# Reshaping a minibinder for a Nocardia MarR-family regulator

A lone methionine sits among the arginines and polar side chains of this binding site. It belongs to the target, a putative MarR-family transcriptional regulator from Nocardia.

Target sequence: MTKASSVTEAPAHPQGSTGTTSKAAQPGQADARGTLVEEWRELLTLHAEISCALEKELQREHHIGLSEFETLDRLVDASCDSYRMSDLANDIHLSQSALSRAVARLEKDGLVDRTLCTDDRRAIFVCLTDEGRAVHDAAAPTHREILQRTLH

Starting minibinder, 82 residues: GEEEEKEFARELMVRVPFLNKKAAIKYKMTGNELDYKIYDSLFTISWYSEFILEGRKEVNKSYIDEELDRLERLLRKRAAQQ

In silico complex, binder last:
């Protein structure tokens, strides 16, 4: 399996398709393999372009980043009182460090609260505040409009 | 003291985030409960370390020590299943 990282914190991902010790593939097979790598690179490019547009407009209009919006969006979508931090990171495909930065920023702005559960394992949870829900609801149309423009 | 706990947390943050990323990938690939628990444990250690570095009093070094013990048991359990 080509090692695509599951970390979505930032798309900085070099890829190569070289068989330095392999014999030359037949023209049709080489073209098919090159086409798959090309499709992969095109997907990465599209994702980066859309992510950049989302980040730019969310910051301009709502003063939150894409990771912050995705965090709020997942919390609203799950309709739960609290969300274990590791599950949240996994569900929105953020690294621990990326989620930590997003949650810290949201908490500073009063949009979420981090709580330590004192029951089993002393897990850390994140809870959406009323203001966080309001900010999400205001930002969701902006997010949707950009996706509609870029994904058609 | 507090500064010793912060130095301990800094040392963990050199390695643990990388291990957590690998554990996250393993869990996504397998979906099994043991891989989830290992991922969650590494994530928790990272989060405790960040709380200590931020000066938040909800967490101290003993929280990390306990979670490291749990992680060791989980890793031994996974190794035994091979």

All structures and outcomes here are computed predictions about the interface, untested by experiment.

The binder's second helix lies across that methionine, target M85. Its first helix reaches target N90, and its third faces the loop bearing target R121 and R122. Each trial alters the working design, the best so far. Residues belong to the binder unless marked as the target's.

## Trial 1: D40A

Predicted affinity falls sharply with D40A. The aspartate, on helix 2, forms salt bridges with target R84 and R121 and a hydrogen bond with target S86. Alanine can do neither, which probably explains why the variant has no reliable binding pose. D40 stays.

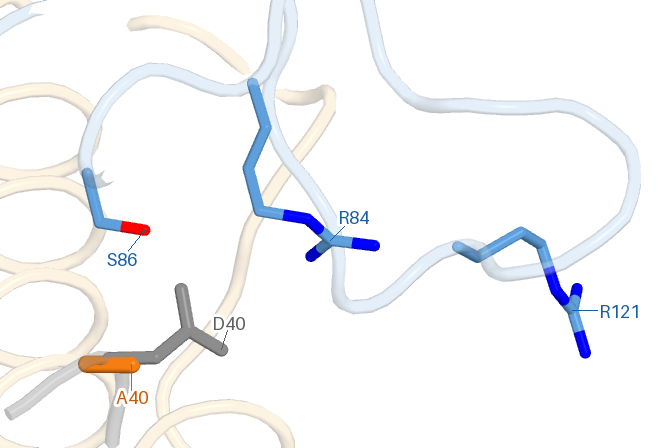
D40A beside target R84, S86 and R121, with the old side chain gray, the new one orange and target residues blue. Here and below, any dashes link polar atoms that lie close in one sampled model; the description keeps to bonds found in a majority of the models.

## Trial 2: K28F

K28F lowers predicted affinity and is dropped. From helix 1, lysine hydrogen-bonds to target H93 and to both the side chain and backbone of target N90. Phenylalanine finds no lasting contact, suggesting that this polar edge offers little to a nonpolar ring.

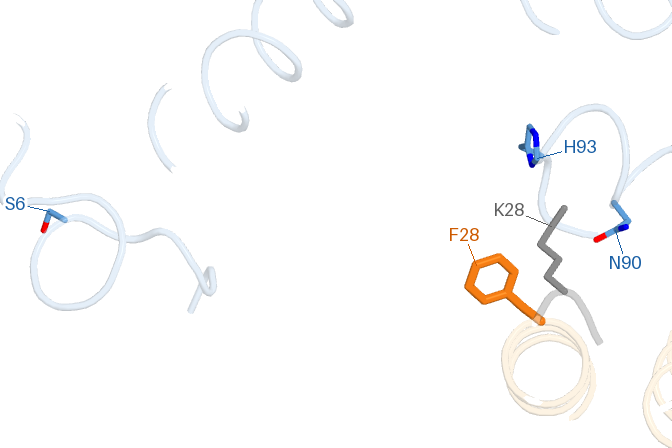
K28F with target S6, N90 and H93.

## Trial 3: W47M and Y48L

With W47M and Y48L, both on helix 2, predicted affinity rises. Tryptophan spreads over target M85, S100, V103, R114 and I124, whereas methionine keeps only M85 and I124. Leucine still rests on target I124 but gives up tyrosine's hydrogen bonds to the backbone of target R121 and R122.

Elsewhere, N20 replaces E50 in bonding to target Q96, R56 gains a bond to the backbone of target R114, and K28 loses target H93. Smaller side chains may let the helix settle better, though neither substitution can be credited alone. Both enter the working design.

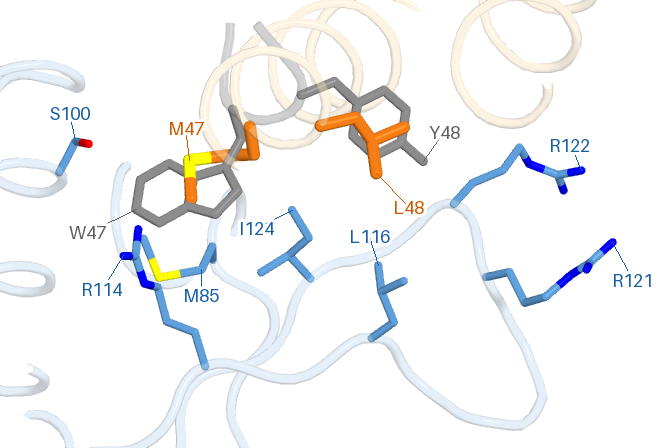
W47M and Y48L among target M85, R114, R121, R122 and I124.

## Trial 4: Y39I

Y39I brings a large fall in predicted affinity. This helix 2 tyrosine lies against target S86 and hydrogen-bonds to its backbone. Isoleucine is shorter and has no hydroxyl, a likely reason the binder can no longer be placed with confidence. Y39 is retained.

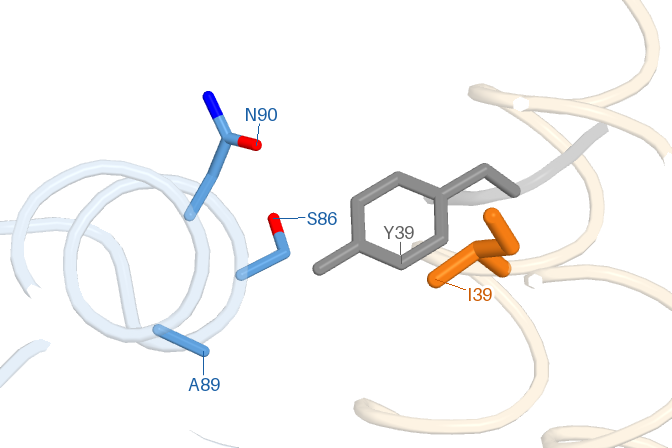
Y39I near target S86, A89 and N90.

## Trial 5: E54Q

Predicted affinity holds about steady with E54Q. The helix 2 glutamate forms a salt bridge with target R114, which neutral glutamine only grazes. The bridge may be worth little, or restored hydrogen bonds from K28 to target H93 and E50 to target Q96 may compensate. The working design keeps E54.

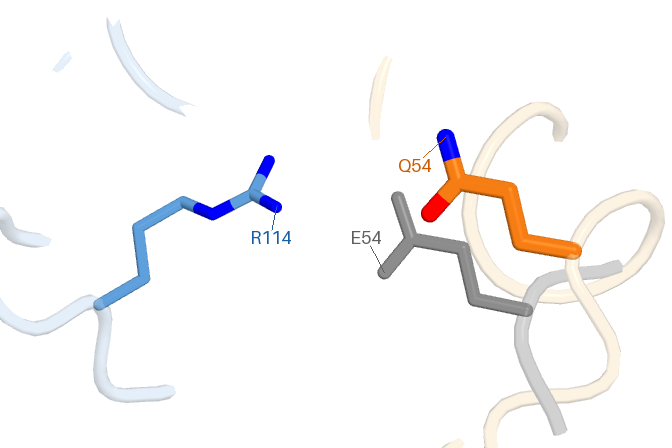
E54Q opposite target R114.

## Trial 6: L48M

L48M raises predicted affinity and is carried forward. Packing at this position moves from target I124 to target R122, while T44 eases away from that arginine. Flexible methionine may fit well along the arginine's hydrocarbon stem, although the exchange of contacts does not clearly explain the gain.

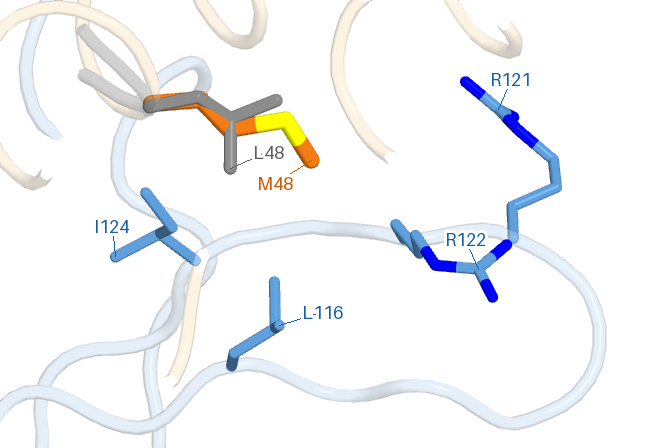
L48M with target L116, R121, R122 and I124.

## Trial 7: F43I

After F43I, predicted affinity falls. In the middle of helix 2, phenylalanine nestles among target M85, S86, A89 and Q96. Isoleucine loses A89 while keeping the others, so reach and shape appear to matter as well as hydrophobicity. F43 stays.

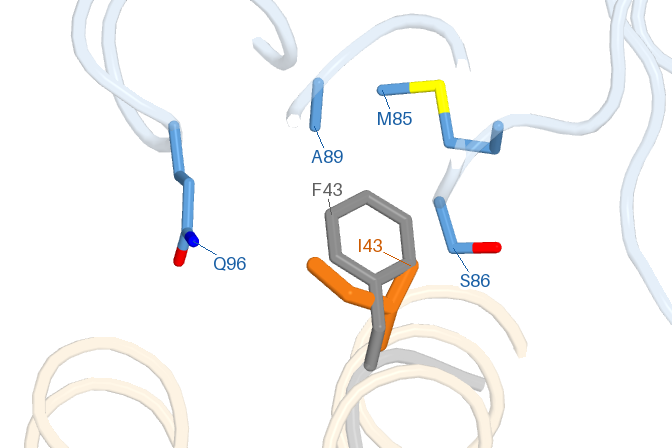
F43I among target M85, S86, A89 and Q96.

## Trial 8: E58D and R70Y

Together, E58D and R70Y leave predicted affinity essentially unchanged, and neither is kept. Either acid at loop position 58 merely brushes target L116. On helix 3, tyrosine preserves R70's packing against target R121 without the like charge. Any relief may be offset as D40 loses its bridge to target R121 and M48 leaves target R122.

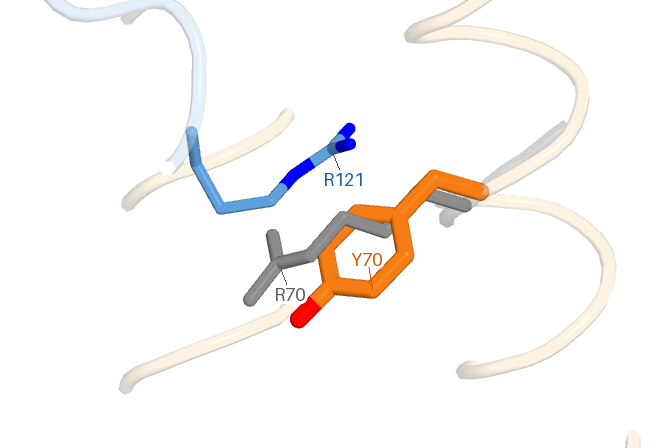
R70Y beside target R121.

## Trial 9: R56Q

Predicted affinity drops with R56Q. From the loop after helix 2, arginine pairs with target E107 and hydrogen-bonds to the backbone of target R114, despite that residue's like charge. Glutamine loses these interactions, and E54's salt bridge goes too. The arginine seems to repay any repulsion, and it remains.

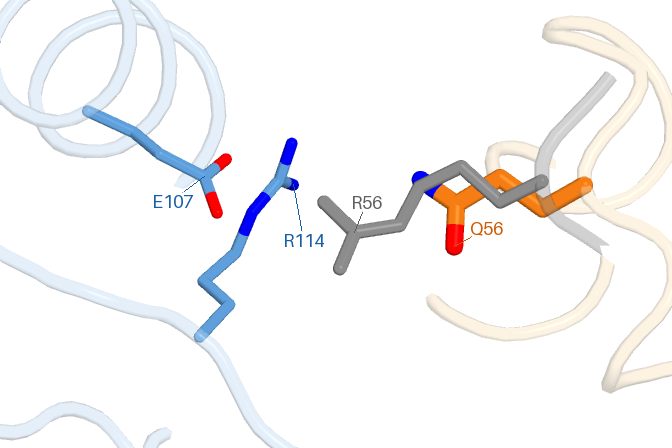
R56Q with target E107 and R114.

## Trial 10: K28Q and R56Q

Combining K28Q with R56Q also lowers predicted affinity. K28 by now only skims target N90, and glutamine makes a hydrogen bond there. Q56, however, has no stable partner. The binder shifts, breaking D40's bridge to target R121 and E50's bond to target S100. The pair is discarded.

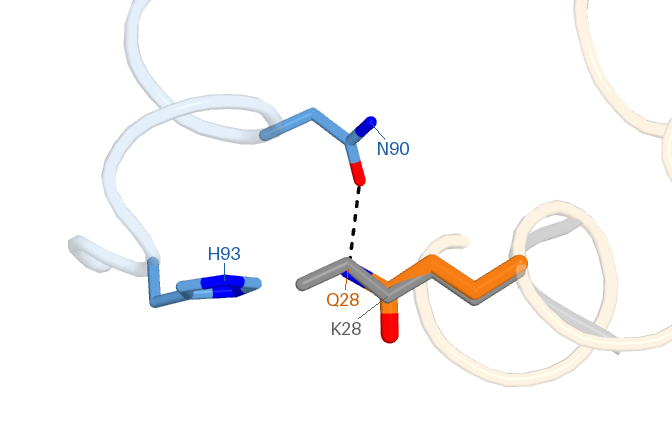
K28Q near target N90 and H93, with the old binder laid onto the new pose.

## Trial 11: Y63I and E67A

Y63I and E67A, on helix 3, make little difference to predicted affinity. Isoleucine keeps tyrosine's contact with target R122 but loses target L116. E67 is only in glancing contact with target R122, so alanine removes little. These positions look tolerant, and the working design is unchanged.

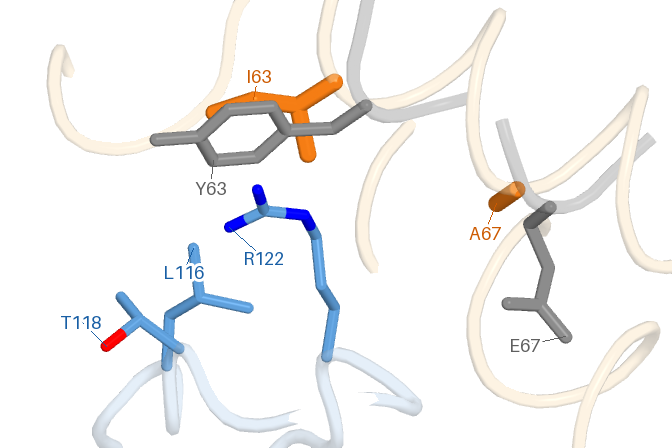
Y63I and E67A facing target L116, T118 and R122.

## Trial 12: R56H

R56H is set aside after a fall in predicted affinity. Histidine, shorter and mostly neutral, loses the salt bridge to target E107 and the backbone bond to target R114. Bridges from D40 to target R121 and E54 to target R114 also disappear. As with glutamine, arginine's length and charge are probably missed.

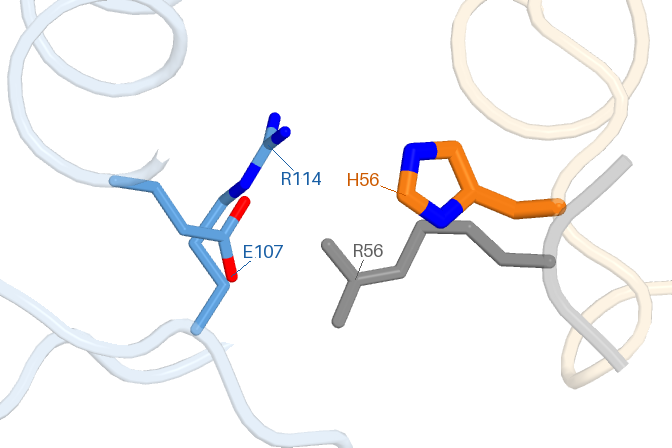
R56H beside target E107 and R114.

## Trial 13: Y36F and T44I

Predicted affinity falls steeply with Y36F and T44I, both on helix 2. Phenylalanine still leans on target D87 but lacks the hydroxyl that hydrogen-bonds to it. Isoleucine presses against target R122 and A123, which threonine hardly reaches. The missing hydroxyl is a plausible cause, but the two effects cannot be separated. Neither substitution is kept.

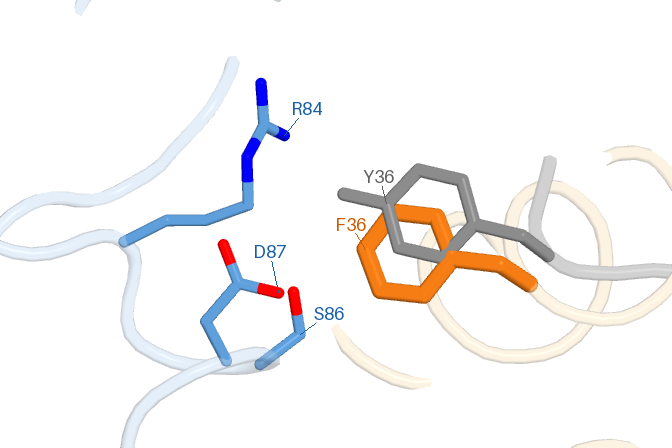
Y36F with target R84, S86 and D87.

## Trial 14: D40Y and R70E

D40Y with R70E sends predicted affinity far down, and both are rejected. Glutamate at 70 could in principle attract target R121, but tyrosine at 40 puts a bulky neutral ring where a carboxylate joins target R84 and R121. No dependable pose emerges. The resemblance to D40A points toward position 40, without clearing R70E.

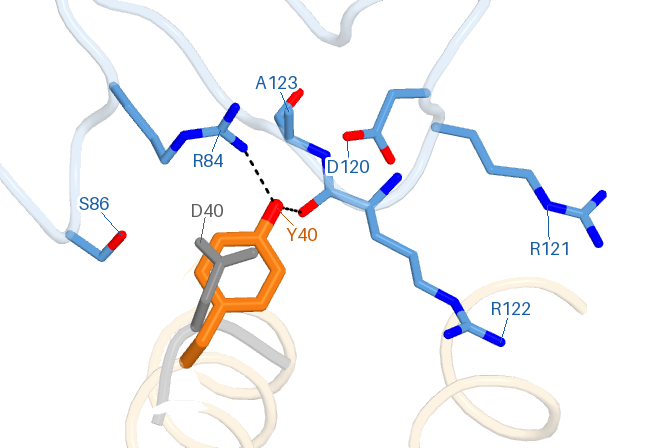
D40Y amid target R84, S86, D120 and R121.

## Trial 15: F43V

F43V reduces predicted affinity. Like isoleucine, valine contacts target M85, S86 and Q96 but falls short of target A89, and here Y27 and Y39 also lose their packing against target N90. A short branched side chain again seems unable to replace the ring, so F43 remains.

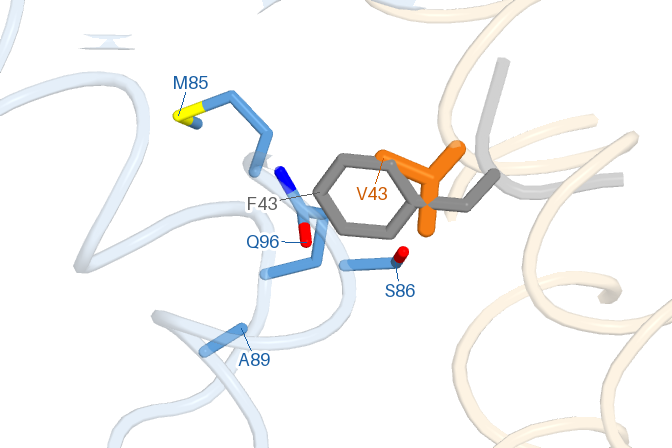
F43V against target M85, S86, A89 and Q96.

## Trial 16: Y27F and F43N

A large fall in predicted affinity follows Y27F and F43N. On helix 1, either ring at 27 rests against target N90. Asparagine at 43 trades all of phenylalanine's packing for a hydrogen bond to target S86. That trade is the likelier cause, though it is not tested alone. Both are dropped.

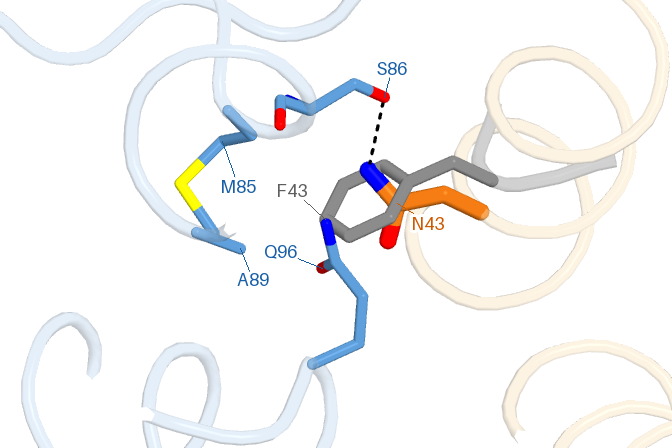
F43N with target M85, S86, A89 and Q96.

## Trial 17: M48F and F51G

Predicted affinity stays about level with M48F and F51G. Glycine removes F51's packing against target R114 and I124. One turn earlier on helix 2, the new phenylalanine extends position 48's contact from target R122 to target L116 and I124 as well. One ring may be compensating for the other. The pair is not adopted.

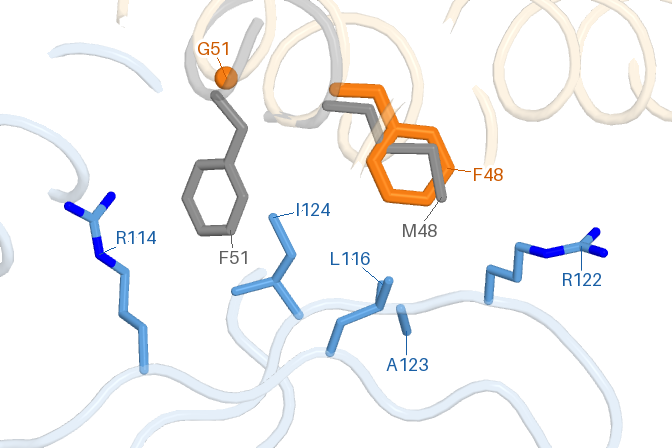
M48F and F51G near target R114, L116, R122 and I124.

## Trial 18: Y36D and F51D

Under Y36D and F51D, predicted affinity plunges and the binding pose becomes uncertain. Aspartate at 36 would face a like charge in target D87, tyrosine's hydrogen-bond partner. At 51 it would replace the ring covering target R114 and I124 with a small charged group. Either could contribute, and neither is kept.

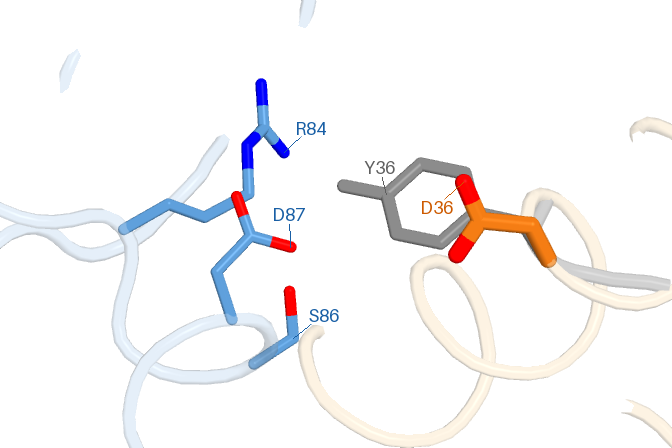
Y36D near target R84, S86 and D87, with the variant laid onto the earlier design's pose.

## Trial 19: K28N and T44L

Predicted affinity rises with K28N and T44L, and both join the working design. Asparagine hydrogen-bonds to target N90, which lysine only skims. Leucine turns threonine's marginal contact into packing against target R122, A123 and I124. S46 and E50 regain target Q96, while Y27 and M48 lose their packing. Fuller coverage at 44 and the new bond at 28 may both help, but their shares are unknown.

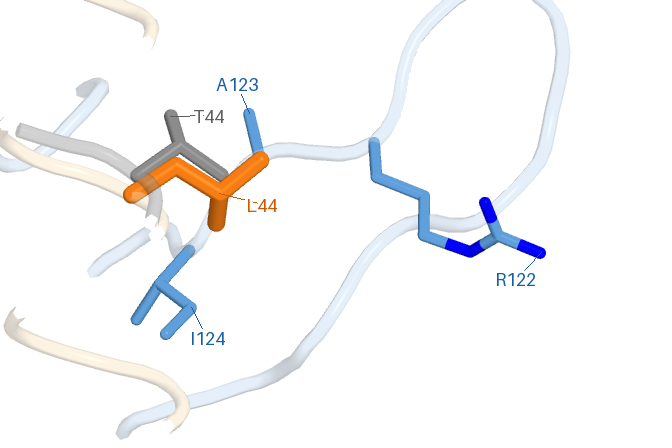
T44L beside target R122, A123 and I124.

## The final design

The best design overall carries K28N, T44L, W47M and Y48M, the last by way of leucine. Its predicted affinity is far above that of the start, and its interface is modelled with confidence.

Final sequence: GEEEEKEFARELMVRVPFLNKKAAIKYNMTGNELDYKIYDSLFLISMMSEFILEGRKEVNKSYIDEELDRLERLLRKRAAQQ

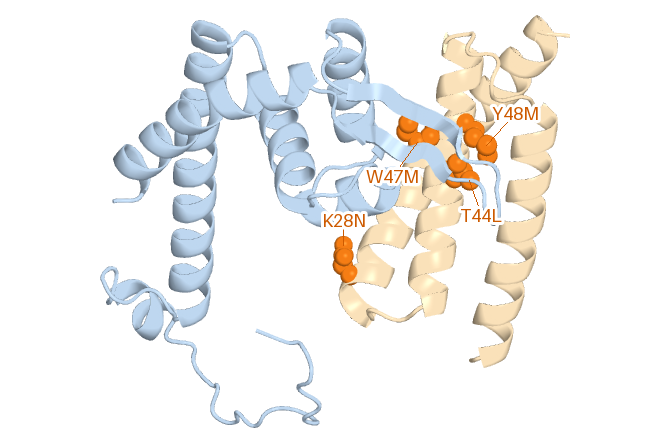
The final complex, with the target pale blue, the binder pale orange and the side chains that differ from the start as orange spheres.

## What this target wants from a binder

The predictions favor an interface carried by helix 2. It needs aspartate at 40 for target R84 and R121, tyrosine at 39 for target S86, and phenylalanine at 43 to span target M85 and A89. Tyrosine at 36, bonding to target D87, probably matters too. Leucine at 44 and methionines at 47 and 48 form the favored nonpolar set near target M85, R122 and I124, though only methionine at 48 is tested alone.

At the edges, the predictions favor arginine at 56 for target E107 and a hydrogen-bonding side chain at 28 for target N90. Positions 54, 58, 63, 67 and 70 tolerate some change. Avoid removing the charge at 40 or 56, replacing the rings at 39 or 43 with smaller side chains, placing phenylalanine at 28, or putting acids at 36 and 51 together.